The binder covered a largely helical face of its target, a rubrerythrin diiron-binding domain-containing protein from a Candidatus Melainabacteria bacterium. On this surface, nonpolar side chains lay among polar and charged ones. Every structure and outcome described here was computed, and none was measured.

Target sequence: MTSSKMERFPLNDKTYDLISIMHHKSKALAAYEGYLSDVQADTHLTQILVEIKHDELRHLEKLKAHLGRLLVENKAE

Starting design, a minibinder of 85 residues: MSEERKEKIIRILDIAIRKAEEMESAEELIDLLAEVMKALGVEEAEEYRKGWKKEVEKTPPKVLGIFKEIIREIFKGAKEYAESQ

This is the structural model for those sequences.
Amino acid sequence: MTSSKMERFPLNDKTYDLISIMHHKSKALAAYEGYLSDVQADTHLTQILVEIKHDELRHLEKLKAHLGRLLVENKAE
Amino acid sequence: MSEERKEKIIRILDIAIRKAEEMESAEELIDLLAEVMKALGVEEAEEYRKGWKKEVEKTPPKVLGIFKEIIREIFKGAKEYAESQ
């Protein structure tokens, strides 16, 4: 979570927040192999988790693209 | 964006892409991202570097593997975006 109130909201908060969100999604993605193995006998739950994993991947791709734009556009965006 | 700035950005990102291919540690990749941010005019690069080095120490290797690849992909995506401008 946040590390300190003294470090709250540097001038480019959106870039730090974006990278933080991508790190959290990477943690979730790393865990999905184990989740899917644990539930594989329950086909309905497996389908739900596969859908969630695919949504995480799609969201991660959007975040990566936006961070790329932020780097190029010199913080104007 | 001016053609001169576009070409400068692309050159910086080309260098970053090549360096990122040779780096094996998350710390190296985080340092590289911070240096790219500085070169592109992002003033908070050092706060980013410090914050994320602390996070690396607390991050399992499997998660770091995914995060490292994300950083490499960010440089490539940024270059593609710059080329389209």
């Amino acid at each position: 979570m946040t590390s300190s109130k003294m470090e709250r909201f540097p001038l480019n908060d959106k870039t730090y927040d974006l990278i933080s969100i991508m790190h959290h999604k990477s943690k979730a993605l790393a865990a999905y192999e184990g989740y899917l193995s644990d539930v594989q006998a329950d086909t309905h739950l497996t389908q739900i988790l596969v859908e969630i994993k695919h949504d995480e991947l799609r969201h991660l791709e959007k975040l990566k693209a936006h961070l790329g734009r932020l780097l190029v556009e010199n913080k104007a965006e | 964006m001016s053609e001169e700035r576009k070409e400068k950005i692309i050159r910086i990102l080309d260098i970053a892409i090549r360096k990122a291919e040779e780096m094996e540690s998350a710390e190296e990749l985080i340092d590289l991202l911070a240096e790219v941010m500085k070169a592109l005019g992002v003033e908070e690069a050092e706060e980013y570097r410090k914050g994320w080095k602390k996070e690396v120490e607390k991050t399992p290797p499997k998660v770091l593997g995914i995060f490292k690849e994300i950083i490499r992909e960010i440089f490539k995506g940024a270059k593609e975006y710059a080329e389209s401008q």

In the starting model, the binder's fourth helix ran across the target from K27 and E33, past L60 and L67, to V72. Its third helix lay against the target's Y16, I19, S20 and H23. Each mutant was built on and compared with the template, meaning the best design up to that point. Mutations always refer to the binder.

## Mutant 1: E44Q+V63P

E44Q+V63P was predicted to impair binding, and gave no reliable model of the complex. In the template, loop residue E44 touched target N12, while V63 in helix 4 rested on target S26 and K27. Proline lacks a backbone amide hydrogen and may have disturbed that helix, although this pair did not separate the two effects.

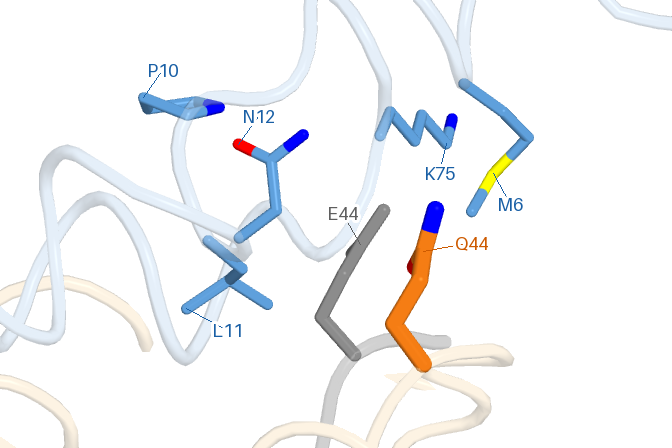
Close-up of E44Q near target P10, L11, N12 and K75, with the old side chain gray, the new one orange and the target's residues blue. Dashes in these pictures mark polar contacts in a single prediction; only those that persist from model to model count as bonds in the text.

## Mutant 2: L40V+A82M

L40V+A82M was also predicted to impair binding, with the binder's placement left uncertain. L40 in helix 2 had met target L71, and A82 in helix 4 had met target V72. Valine may have been too short for the first contact, or methionine too long for the second.

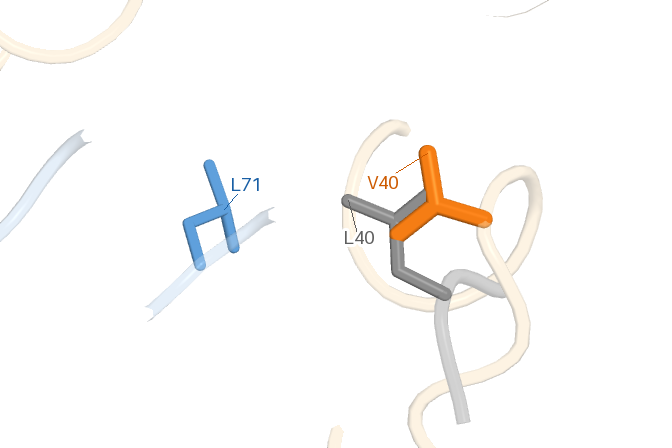
L40V beside target L71.

## Mutant 3: G51F+K62L

For G51F+K62L, the prediction was impaired binding and no trustworthy pose. G51 in helix 3 had only grazed target Y16, and phenylalanine added considerable bulk there. K62 in helix 4 had formed a salt bridge with target E33 and a hydrogen bond to the backbone of target A30. A leucine side chain can supply neither.

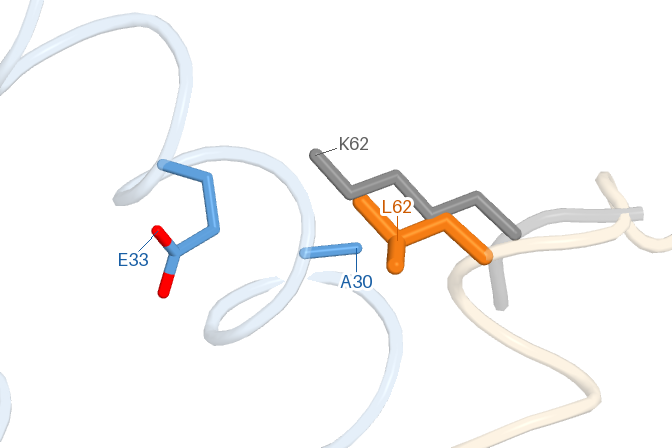
K62L with target A30 and E33.

## Mutant 4: W52L+K62A

Combining W52L+K62A was predicted to impair binding, again without a dependable complex. The tryptophan in helix 3 had covered target Y16, I19, S20 and H23, and leucine offered less surface. Removal of the binder's K62 was common to this mutant and the previous one, which suggested, without proving, that its charge mattered.

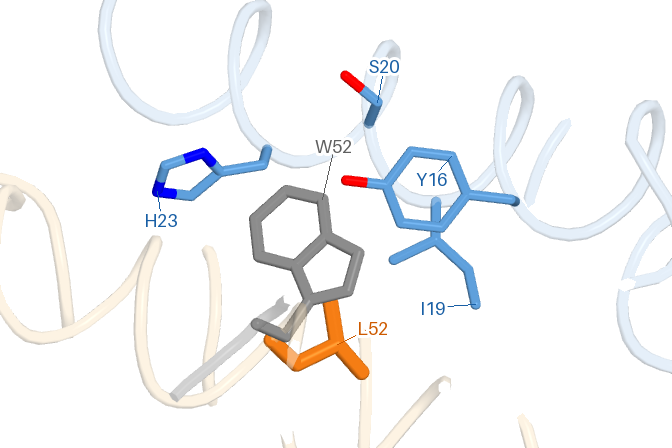
W52L against target Y16, I19, S20 and H23.

## Mutant 5: L33N+G41W

Binding was predicted to be impaired by L33N+G41W, and the binder could not be placed with confidence. L33 in helix 2 had lightly touched target I19 and L71, while loop residue G41 had brushed target N74. A polar group among nonpolar neighbours, or a large ring in the loop, could have been responsible.

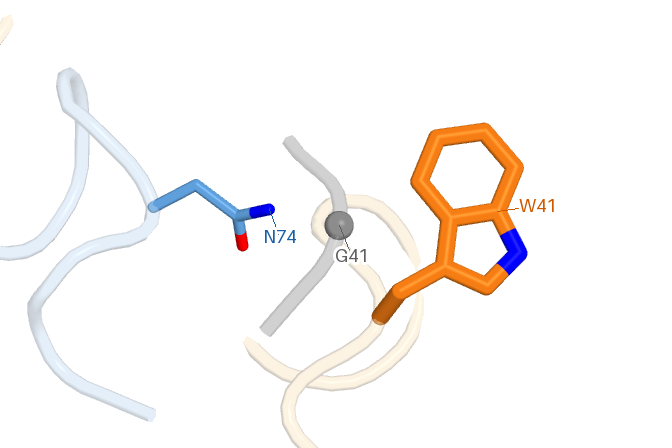
G41W near target N74.

## Mutant 6: A78N

A78N alone was predicted to impair binding and left the pose unresolved. A78 in helix 4 had sat against target G68. A glycine lets a neighbouring helix approach closely, so the larger, polar asparagine probably did not fit.

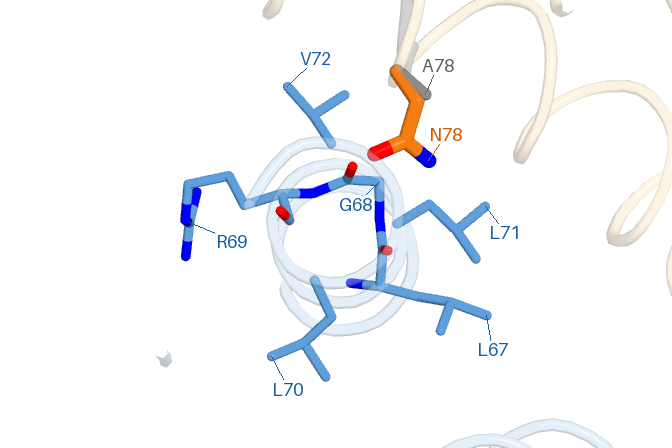
A78N, laid onto the earlier design's pose, with target L67, G68, R69, L71 and V72.

## Mutant 7: G41Q+E44Q

G41Q+E44Q was predicted to leave binding essentially unchanged. Binder Q41 skimmed target A76 instead of N74, and Q44 traded the glutamate's packing on target N12 for glancing contacts with L11, N12 and D13. The loop evidently tolerated these glutamines, making V63P the likelier cause of the loss in mutant 1. The starting design remained the template.

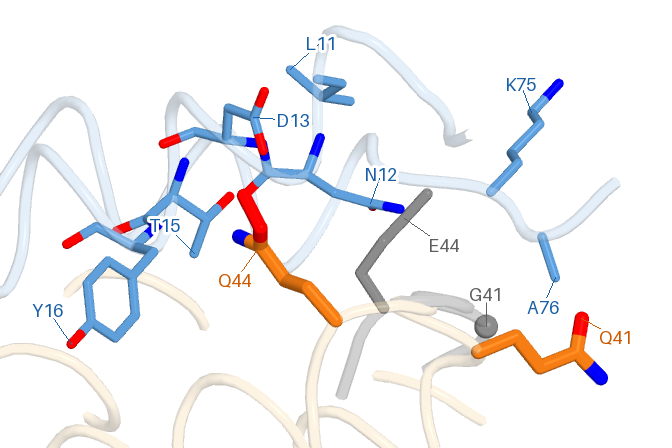
E44Q and G41Q near target L11, N12, D13, K75 and A76.

## Mutant 8: Y48I

Y48I was predicted to improve binding greatly. The tyrosine in helix 3 had packed on target I19, whereas isoleucine lay against T15 and Y16 as well. Elsewhere, binder I74 gained contact with target M22. The compact, branched side chain appeared to fit this patch better than a long aromatic one, perhaps letting the helices settle together. This mutant became the template.

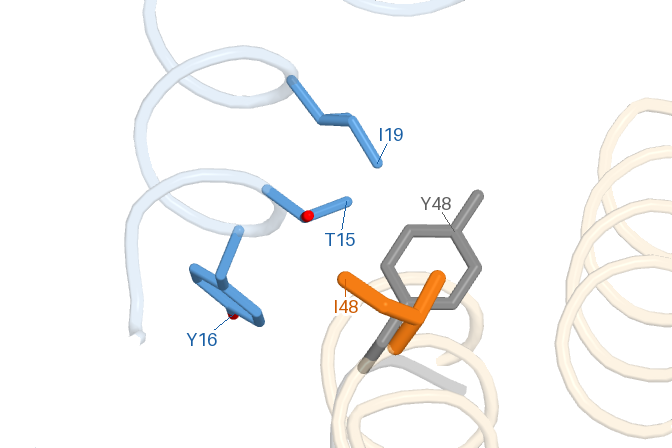
Y48I against target T15, Y16 and I19.

## Mutant 9: E44G+G77E

With E44G+G77E, binding was predicted to improve. In the current template, E44 packed on target N12 and D13 and hydrogen-bonded to T15, but its charge lay close to that of D13. Glycine gave up the bond and removed the repulsion, keeping only a light touch on target N12.

In helix 4, G77 had made no lasting contact, while E77 reached target K64 and A65, despite approaching the like-charged E61. Glutamate also favors a helix more than glycine does. Either mutation could have supplied the gain, and both were carried forward.

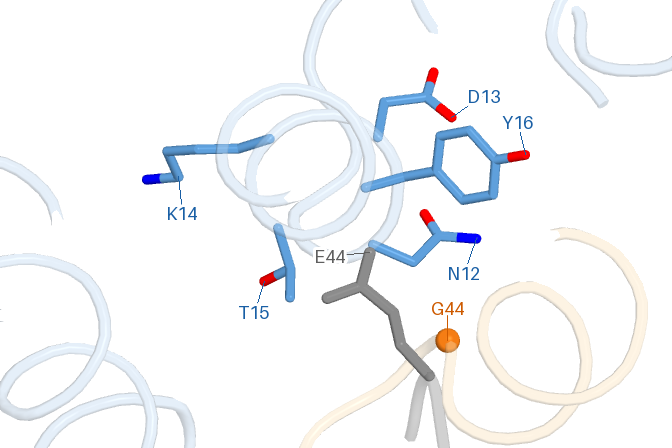
E44G beside target N12, D13 and T15.

## Mutant 10: W52L+I70T

W52L+I70T was predicted to impair binding severely. Of the tryptophan's partners, L52 kept only target I19. In helix 4, T70 still met target M22 and K64 but lost the isoleucine's contact with L60. Binder K62 also let go of target A30 and E33, although E55 and T59 picked up target H23 and K27, respectively. Shrinking two nonpolar side chains together may have shifted the binder.

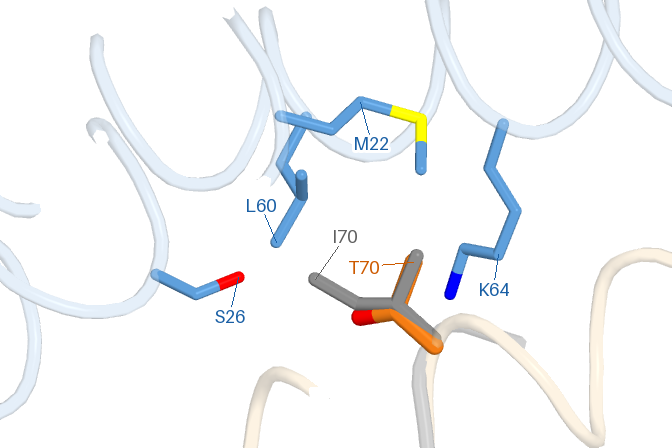
I70T with target M22, S26, L60 and K64.

## Mutant 11: E43K+V63A

The pair E43K+V63A was predicted to improve binding. Loop residue E43 had formed a salt bridge with target K75, while K43 merely brushed target N12. A63 stayed on target K27 but no longer reached S26. Binder K62 lost its hydrogen bond to target A30, and binder I74 left target M22. These losses did not explain the gain, and neither mutation was tested alone. Both entered the template.

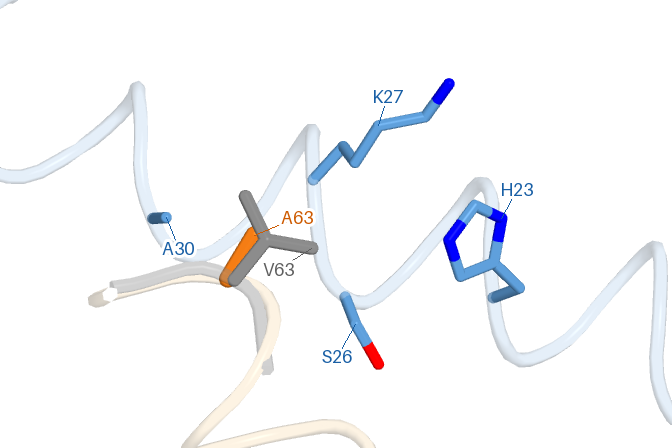
V63A near target H23, S26, K27 and A30.

## Mutant 12: E80A

No appreciable change in binding was predicted for E80A. Neither glutamate nor alanine at this helix 4 position touched the target consistently, which probably explained the indifference. Binder E73 gained some packing on target K64, but the mutation was not kept.

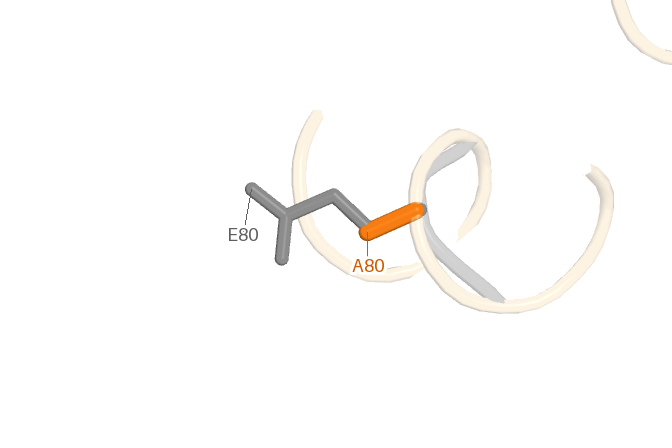
E80A, with no target residue close enough to be drawn.

## Mutant 13: E73P

E73P was predicted to impair binding sharply. The binder's E73, midway along helix 4, had formed a salt bridge with target K64 while lying near target E61. Proline still touched that lysine, but could not pair with its charge and probably distorted the helix. Contacts shifted further away too: binder W52 lost target Y16 and S20, and target M22 met binder F67 in place of I70.

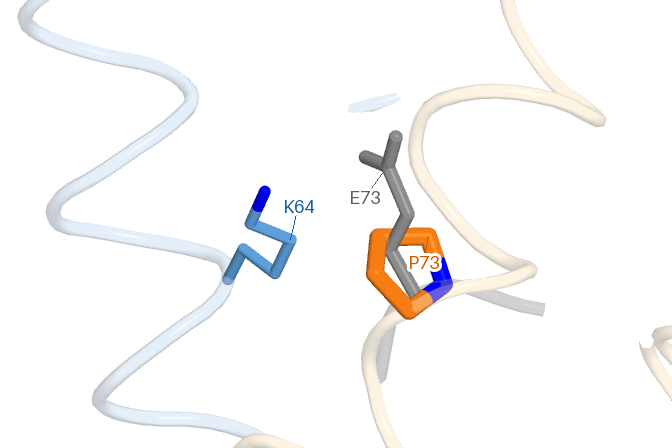
E73P beside target K64.

## Mutant 14: I48M+I66Q

A large impairment of binding was predicted for I48M+I66Q. M48 retained target I19 but lost T15 and Y16, reversing the packing gained with isoleucine. In helix 4, Q66 kept target S26 and L29 but lost A30, and the salt bridge from binder K62 to target E33 disappeared. New contacts, including a backbone hydrogen bond from binder G51 to target Y16, did not compensate. Either branched, nonpolar side chain may have been the important one.

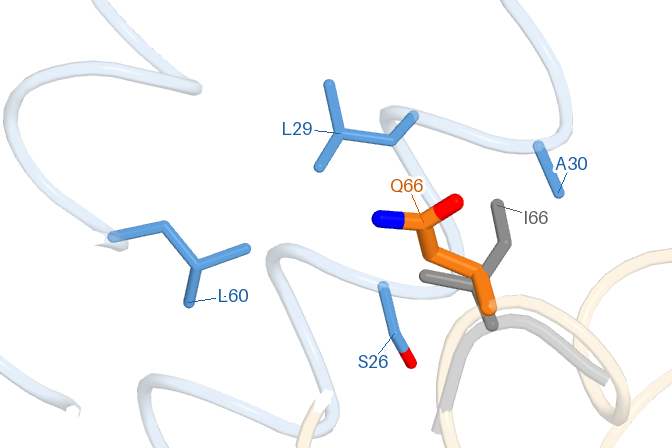
I66Q with target S26, L29, A30 and L60.

## Mutant 15: A63E

On its own, A63E was predicted to impair binding strongly. Like alanine, the glutamate touched target K27, but it formed no salt bridge there. Nearby, binder K62 lost its salt bridge to target E33 and binder I66 lost target A30. A long, charged side chain seemed to push this end of helix 4 out of position, even with an opposite charge next to it.

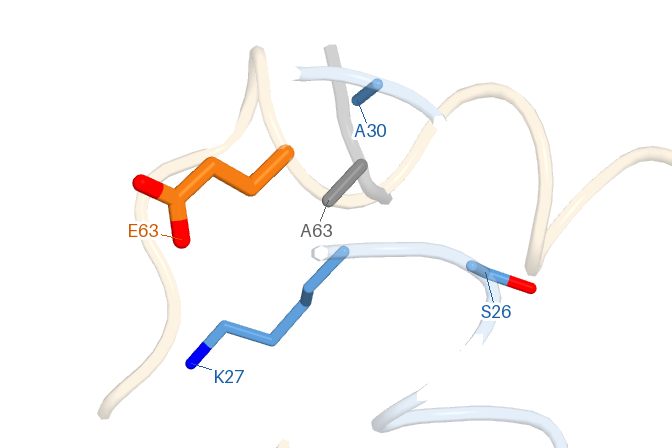
A63E near target S26, K27 and A30.

## Mutant 16: W52L+K58G

W52L+K58G was predicted to improve binding. L52 held target Y16, I19 and S20, giving up H23, which binder V56 now covered. Binder E55 gained hydrogen bonds to target Y16 and S20, while binder I48 lost target I19 and binder E77 lost target K64. Loop position 58 had no persistent target contact before or after.

The smaller leucine, perhaps helped by a more flexible loop, may have let the end of helix 3 approach the target. Since W52L had also appeared in two impaired mutants, its value seemed to depend on its surroundings. Both mutations joined the template.

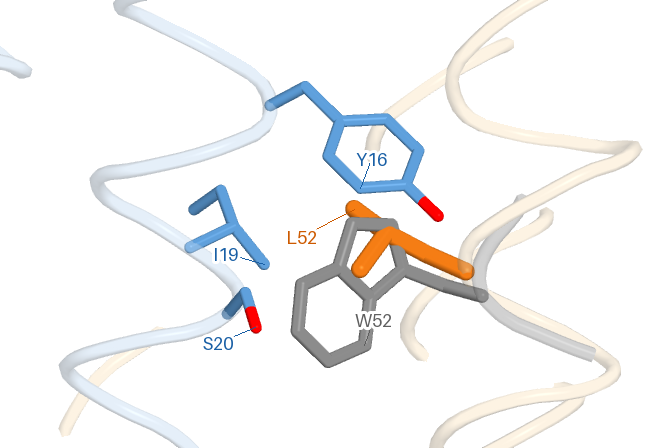
W52L with target Y16, I19 and S20, the old binder laid onto the new pose.

## Mutant 17: L13Q+A63R

L13Q+A63R was predicted to impair binding substantially. L13 in helix 1 had grazed target V72, a contact that glutamine did not maintain. R63 reached target A30 as well as K27, bringing a positive charge beside that lysine. Helix 2 contacts also changed, with binder L33, M37 and L40 losing target I19, T15 and L71, respectively, although L33 picked up L71. The result fitted a dislike of long side chains at position 63, but L13Q could also have loosened the binder's fold.

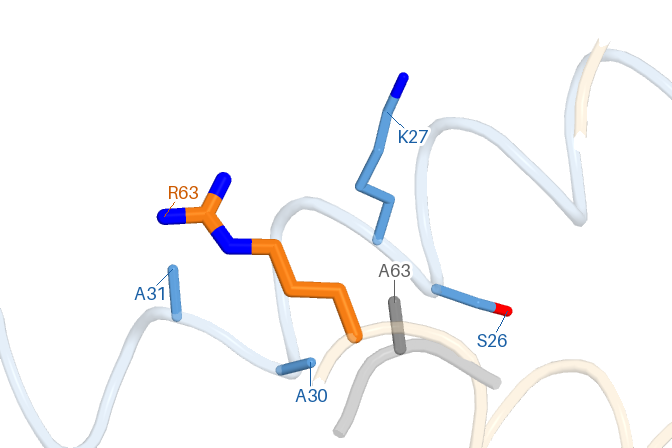
A63R with target S26, K27, A30 and A31.

## Mutant 18: P61R+I74T

P61R+I74T was predicted to leave binding about where it was. Position 61, at the start of helix 4, stayed clear of the target. Where I74 had met target M22, K64 and L67, threonine kept only L67. Binder I70 lost target M22, but new packing by binder L33, I48 and F67 may have offset these losses. The template was retained.

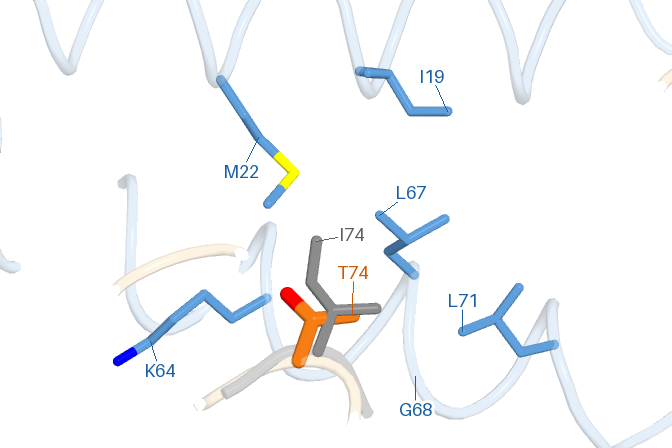
I74T near target M22, K64 and L67.

## The final design and what the target favors

The best design was mutant 16, which carried E43K+E44G+Y48I+W52L+K58G+V63A+G77E. It was predicted to bind far better than the starting design, with a confidently modelled interface.

Final sequence: MSEERKEKIIRILDIAIRKAEEMESAEELIDLLAEVMKALGVKGAEEIRKGLKKEVEGTPPKALGIFKEIIREIFKEAKEYAESQ

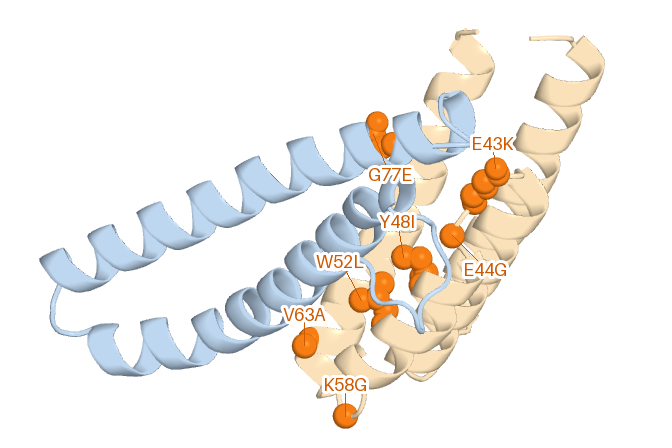
The whole final complex, with the target pale blue, the binder pale orange and the side chains that differ from the start as orange spheres.

The predictions favored compact, nonpolar side chains over the target's T15, Y16, I19 and S20. Isoleucine at binder position 48 gave the clearest single gain. Leucine at 52 suited this patch in the company of G58, with binder E55 hydrogen-bonding alongside and V56 covering target H23.

Along helix 4, the favored design laid binder I66, F67 and I70 over the target's I19, M22, H23, L29 and L60. Binder L40, F75, Y81 and A82 covered target L71 and V72. Small residues were preferred at binder position 63, facing target K27, and at 78, facing target G68. Salt bridges from binder K62 to target E33 and from binder E73 to target K64 completed the interface.

The predictions argued against proline at binder positions 63 and 73, long charged side chains at 63, and asparagine at 78. On the weaker evidence of paired mutations, they also discouraged removing K62 or making 66 and 70 polar. Binder positions 44, 61, 74 and 80 appeared more forgiving.